# Side-chain replacements in a minibinder for a Vibrio DUF6129 protein

The target is a DUF6129 domain-containing protein from Vibrio.

Target sequence: MTTMDVVIVGEADIQQIGTVLEGLEYVDDDMISRMRLAYPHIRFTLCSEDDTGEREPYASYCGFDIHLVSSGAGACSLLTHNIEQCTGLVIALHEE

Starting binder: SVELLRRMAEQASLNEMAFLLHLLQLLFPDEIEARRAGAPPSPHPTKRERNMDQMIEIYFEVEERYKKEKAEADARNGNHN

In silico complex, binder last:
Amino acid sequence: MTTMDVVIVGEADIQQIGTVLEGLEYVDDDMISRMRLAYPHIRFTLCSEDDTGEREPYASYCGFDIHLVSSGAGACSLLTHNIEQCTGLVIALHEE
Amino acid sequence: SVELLRRMAEQASLNEMAFLLHLLQLLFPDEIEARRAGAPPSPHPTKRERNMDQMIEIYFEVEERYKKEKAEADARNGNHN
């Protein structure tokens, strides 16, 4: 782990991301690609809420949920509710 | 909502303002540049375009506040190492 680029993501930052994306009414791969450019230290994953199952999201918005992920063993991502462990975000699109 | 984003921006710390400016700049680089050049907003915006225009307004308001507060913070600290 490189200590110089530890994820600088607080609760307010996640709320800013969610609120901006919610205002755009939908999230697509283009938006995710732009976010990856903005925050190269944060892993962004776009998926369906079916892929997260019944797991409780960190935050819910109109049209999608945000889940926090952390690095897991063997490069596996693990869902977390602990912001200090967060190295990525999963944006799970609601079914419409 | 965009109004929630405006309230969050008004309460944002210096670091939170920097994060928001960076986010909006990378999401809407062409639109921000066009607005700096004086391009008028769309005459018949979709809801998405209207919300984007409001976020760009927030960008410029936060940019102004950030520049002022950053300069004041740097002056207090001397900003030398």

All structures and outcomes here are computed, and none comes from a binding experiment.

## Design 1: p.Leu20Val and p.Asn51Ile

Problem: With the starting binder as parent, what do p.Leu20Val in helix 2 and p.Asn51Ile in helix 4 do?

Solution: Computed binding goes down. In the parent, Leu20 rests against target Gln16, and Asn51 hydrogen-bonds to the backbone of target Gly23. Valine is shorter and isoleucine's side chain cannot hydrogen-bond, so either may contribute, but the variant has no reliably modelled position.

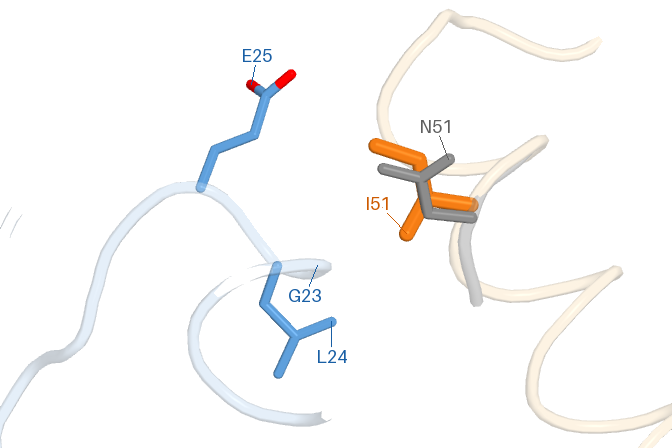
Replacement p.Asn51Ile, overlaid on the parent's pose, with the old side chain gray, the new one orange and target Gly23, Leu24 and Glu25 blue. Each close-up shows one of several predicted models, with close polar atoms joined by dashes; the text counts only contacts that most of the models share.

## Design 2: p.Leu20Gln and p.Lys47Ala

Problem: How does p.Leu20Gln fare alongside p.Lys47Ala in helix 4?

Solution: The design is a poorer predicted binder, and its placement is uncertain. Alanine cannot keep Lys47's salt bridge to target Glu25, while glutamine makes the contact with target Gln16 polar. Their effects cannot be separated here.

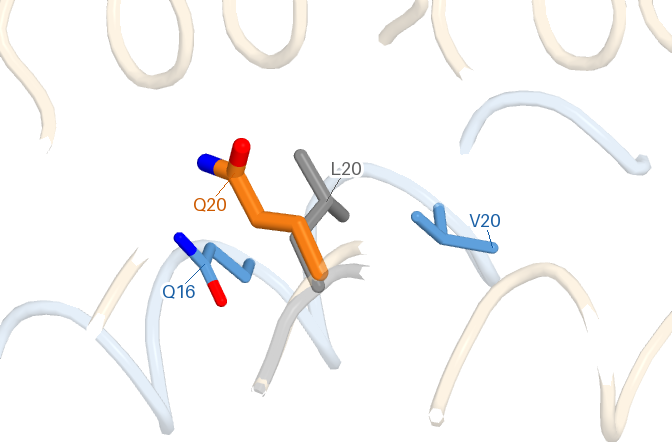
Replacement p.Leu20Gln, overlaid on the parent's pose, near target Gln16 and Val20.

## Design 3: p.Leu5Val

Problem: What follows from p.Leu5Val in helix 1?

Solution: The variant is predicted to bind worse. Leu5 lies against target Thr19 and Val20. Valine has less reach and suits helices less well, which may explain the result, though no dependable complex emerges.

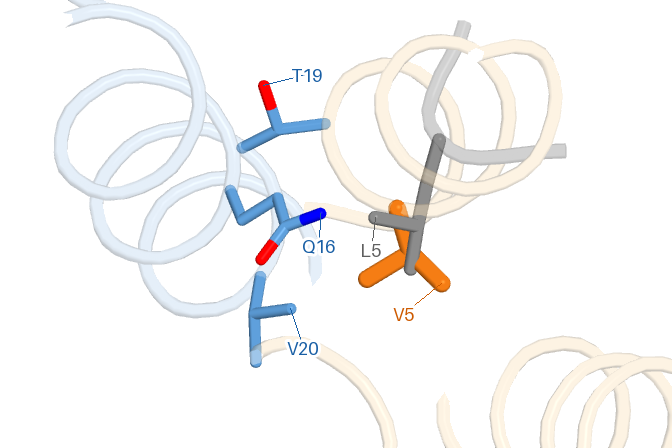
Replacement p.Leu5Val, superposed on the parent, beside target Gln16, Thr19 and Val20.

## Design 4: p.Leu4Val and p.Phe28Glu

Problem: What happens with p.Leu4Val in helix 1 and p.Phe28Glu in a loop?

Solution: The pair underperforms in silico, with no clear docking position. The parent's Leu4 touches target Thr19, and its Phe28 covers target Leu24. A charge beside that hydrophobic leucine could be costly, as could the shorter valine.

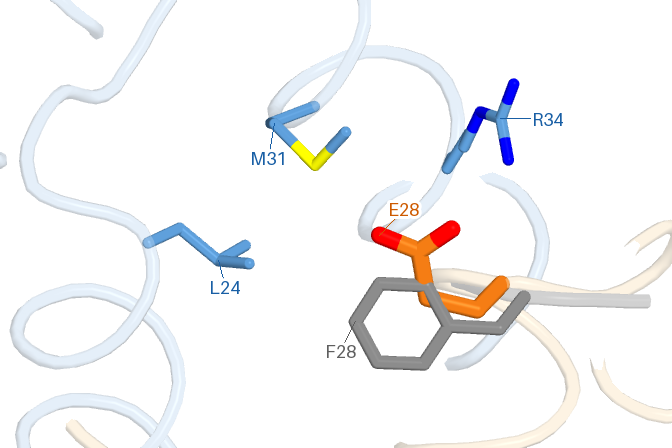
Replacement p.Phe28Glu, superposed on the parent, near target Leu24, Met31 and Arg34.

## Design 5: p.Arg48Asp

Problem: What does the charge reversal p.Arg48Asp do in helix 4?

Solution: This is expected to be a weaker binder. Arg48 hydrogen-bonds to the backbone of target Leu24 and lies along that residue and Tyr26. Aspartate probably cannot fill either role, although its position is unresolved.

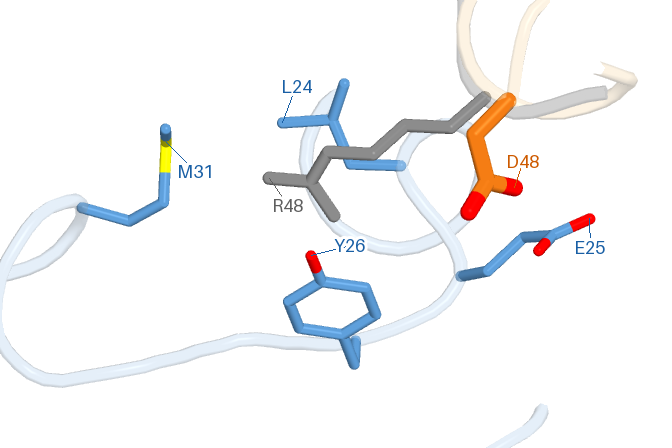
Replacement p.Arg48Asp, overlaid on the parent's pose, near target Leu24, Glu25 and Tyr26.

## Design 6: p.Leu26Trp and p.Arg48Leu

Problem: How does the binder respond to p.Leu26Trp in helix 2 with p.Arg48Leu?

Solution: Computed binding falls, and the arrangement is uncertain. Leu26 sits against target Ala38, where tryptophan may be too bulky. Leucine at 48, like aspartate, also lacks arginine's hydrogen-bond donors.

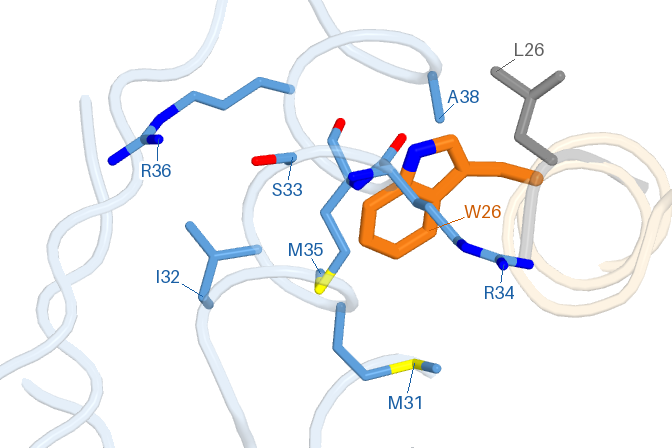
Replacement p.Leu26Trp, superposed on the parent, near target Arg34, Met35 and Ala38.

## Design 7: p.Leu27Tyr

Problem: What is the effect of p.Leu27Tyr in helix 2?

Solution: A poorer predicted binder results. Leu27 nestles against target Met35, and its backbone hydrogen-bonds to target Arg34. A large ring with a polar tip may fit badly there, but the modelled complex is too uncertain to confirm this.

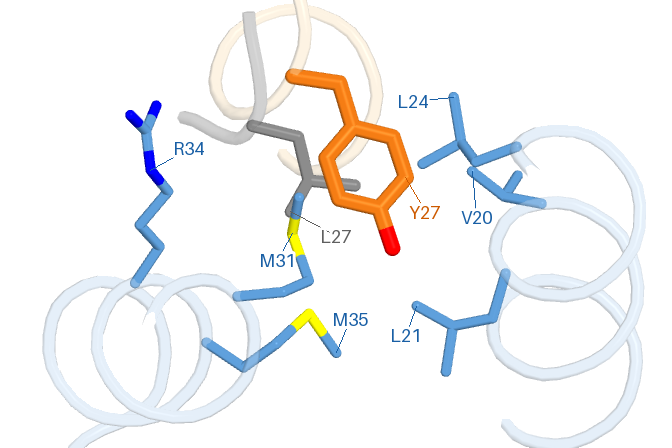
Replacement p.Leu27Tyr among target Met31, Arg34 and Met35.

## Design 8: p.Phe19Gln

Problem: What follows from p.Phe19Gln in helix 2?

Solution: Computed binding goes up sharply, and this design becomes the parent. Phe19 lies against target Asp13, Ile17 and Tyr39. Gln19 keeps the Tyr39 contact and hydrogen-bonds to the backbone of target Ala38, which phenylalanine's ring cannot do.

Hydrogen bonds also appear from the binder's Leu26 backbone to target Arg34 and from its Asn51 to target Glu25. Binder Leu23 shifts from target Ile17 to Ala38. The added polar links plausibly outweigh the packing lost, including some by binder His22 and Leu24.

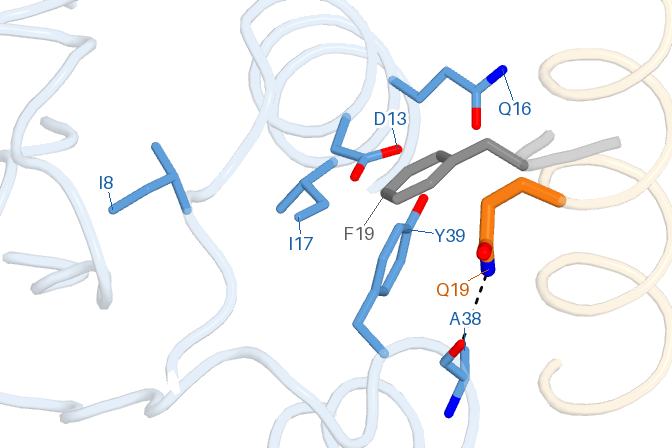
Replacement p.Phe19Gln with target Asp13, Ile17, Ala38 and Tyr39.

## Design 9: p.Gln19Phe and p.Val62Ile

Problem: What happens when p.Gln19Phe accompanies p.Val62Ile in helix 4?

Solution: The design is predicted to bind worse than the parent. Phe19 returns to target Asp13 and Ile17, giving up the hydrogen bond to Ala38. Neither residue at binder position 62 steadily touches the target, so the reversal is the likelier cause, consistent with Design 8.

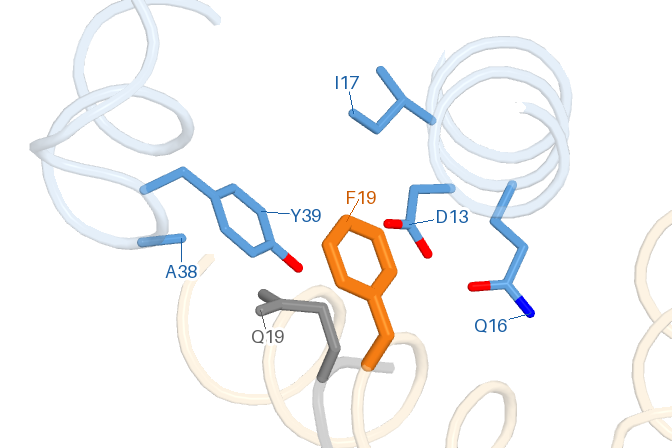
Replacement p.Gln19Phe with target Asp13, Gln16, Ile17, Ala38 and Tyr39.

## Design 10: p.Met55Leu

Problem: How does p.Met55Leu in helix 4 fare?

Solution: Computed binding is about the same, and the parent stays. Met55 touches target Gly23 and Leu24, whereas leucine reaches only the latter. Binder Asn51 trades hydrogen bonds with target Gly23 and Glu25 for bonding to the target's Leu24 backbone, perhaps balancing the change.

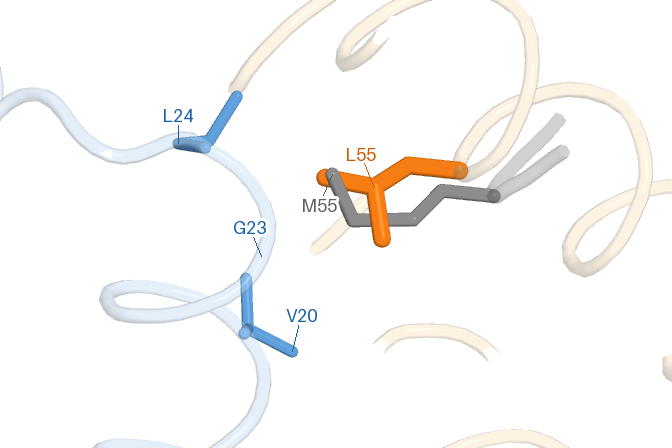
Replacement p.Met55Leu beside target Val20, Gly23 and Leu24.

## Design 11: p.Ser1Tyr and p.Leu26Ile

Problem: What do p.Ser1Tyr at the N-terminus and p.Leu26Ile do together?

Solution: They underperform in silico. Ser1's backbone hydrogen bond to target Glu22 gives way to Tyr1 bonding to the backbone of target Thr19 and touching Gly23. Ile26 still meets target Leu37 and Ala38 but loses the backbone hydrogen bond to Arg34. Either replacement could be responsible.

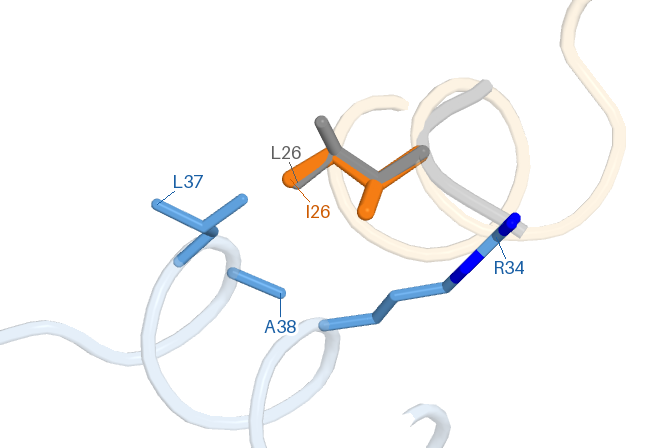
Replacement p.Leu26Ile beside target Arg34, Leu37 and Ala38.

## Design 12: p.Lys47Val

Problem: What is the effect of p.Lys47Val?

Solution: Predicted binding hardly moves, so the parent is retained. Valine only grazes target Glu25, losing lysine's salt bridge. That bridge appears dispensable in this parent, which casts some suspicion on p.Leu20Gln in Design 2.

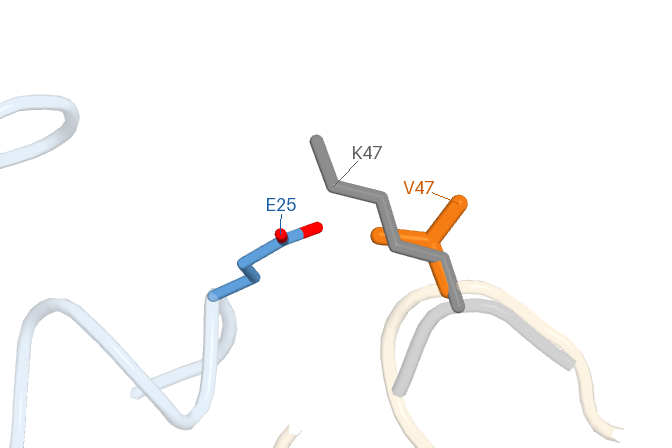
Replacement p.Lys47Val next to target Glu25.

## Design 13: p.Leu4Lys and p.Met8Thr

Problem: How does the binder respond to p.Leu4Lys and p.Met8Thr in helix 1?

Solution: It is expected to be a stronger binder, and both replacements carry forward. Where Leu4 touches target Thr19, Lys4 forms a salt bridge with target Glu22. Met8 spans target Gln15, Gln16 and Thr19, while Thr8 meets only Gln15. Binder Met55 also gains contact with target Val20. Charge pairing is a plausible explanation, but neither replacement is tested alone.

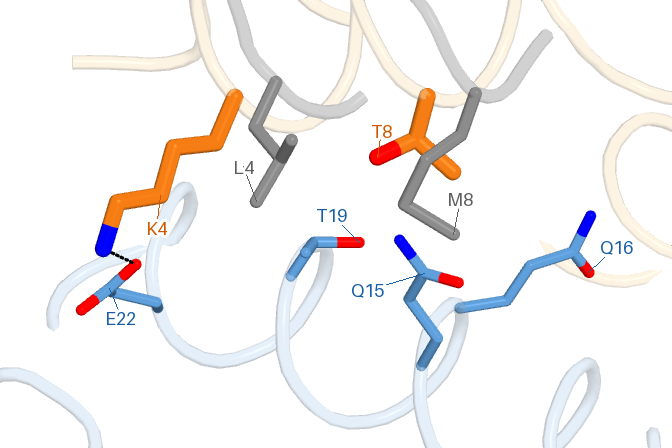
Replacements p.Leu4Lys and p.Met8Thr with target Gln15, Gln16, Thr19 and Glu22.

## Design 14: p.Glu16Gln

Problem: What does p.Glu16Gln do in helix 2?

Solution: The design roughly matches the parent in silico and is not kept. Contact with target Ala12 disappears, but the binder's backbone still hydrogen-bonds to target Gln16, suggesting that the side chain's charge matters little.

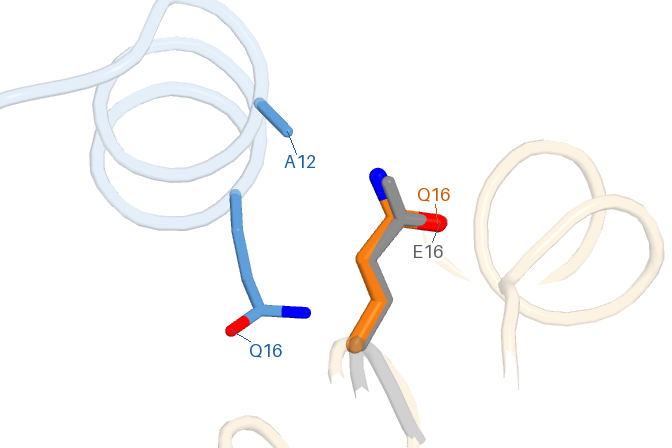
Binder replacement p.Glu16Gln near target Ala12 and Gln16.

## Design 15: p.Leu20Phe and p.Met55Gln

Problem: What comes of combining p.Leu20Phe with p.Met55Gln?

Solution: This is a far poorer predicted binder. Phe20 presses on target Gln16, which Leu20 only brushes. Gln55 hydrogen-bonds to the backbone of target Val20 but gives up methionine's contacts with target Gly23 and Leu24. Elsewhere, binder Lys4 loses its salt bridge and binder Glu16 its hold on target Ala12 and Gln16. Added bulk, added polarity or both may unsettle the interface.

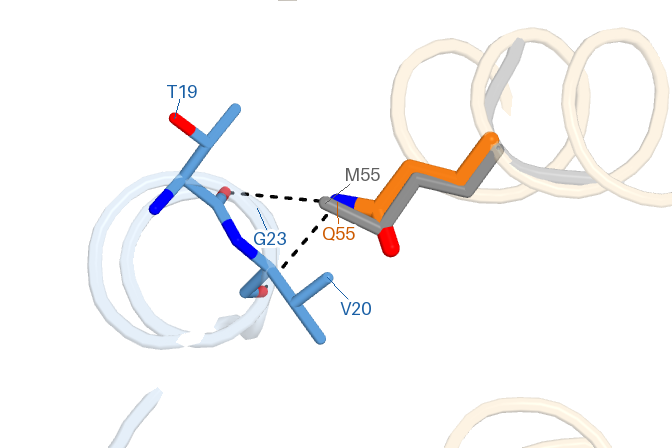
Replacement p.Met55Gln, with the parent overlaid on the new pose, near target Thr19, Val20 and Gly23.

## Design 16: p.His22Lys and p.Leu26Ala

Problem: How do p.His22Lys and p.Leu26Ala in helix 2 fare?

Solution: The design outperforms the parent in silico and takes its place. Lys22 touches target Ala38 as histidine does, while Ala26 merely skims target Arg34, Leu37 and Ala38. Binder Leu24 regains target Val20, but binder Thr8 and Leu27 lose packing against target Gln15 and Arg34, respectively. These contacts do not readily explain the gain.

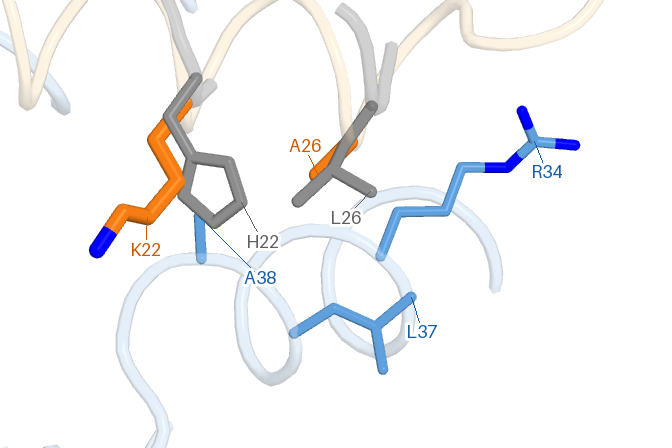
Replacements p.His22Lys and p.Leu26Ala beside target Arg34, Leu37 and Ala38.

## What the predictions favor

Design 16 is the best overall and is predicted to bind far better than the start. It carries p.Leu4Lys, p.Met8Thr, p.Phe19Gln, p.His22Lys and p.Leu26Ala.

Final binder: SVEKLRRTAEQASLNEMAQLLKLLQALFPDEIEARRAGAPPSPHPTKRERNMDQMIEIYFEVEERYKKEKAEADARNGNHN

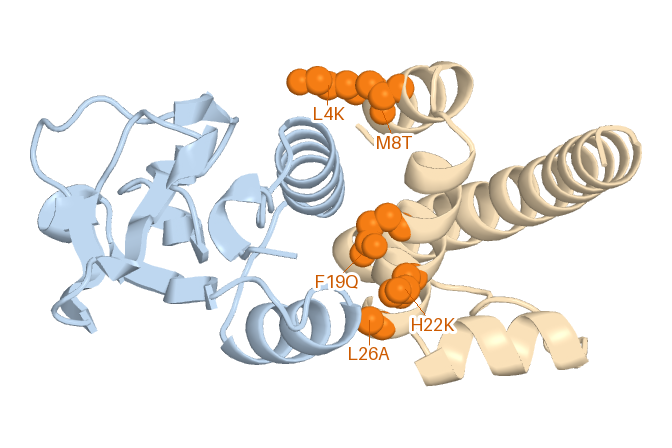
The final complex, with the target pale blue, the binder pale orange and side chains that differ from the start as orange spheres.

The predictions favor a hydrophobic center with polar links around it. Binder Leu5, Leu23, Leu24, Leu27, Phe28 and Met55 cover a target surface that includes Val20, Leu24, Met31 and Met35. The clearest preference is for glutamine over phenylalanine at binder position 19, within hydrogen-bonding reach of target Ala38. Lys4, facing target Glu22, is favored together with Thr8, as is Lys22 together with Ala26. The binder tolerates glutamine at 16, valine at 47 and leucine at 55.

Single replacements argue for keeping leucine over valine at 5, leucine over tyrosine at 27, and arginine over aspartate at 48. Paired replacements warn, less certainly, against changing Leu20 or placing tryptophan or isoleucine at 26, glutamate at 28 or glutamine at 55.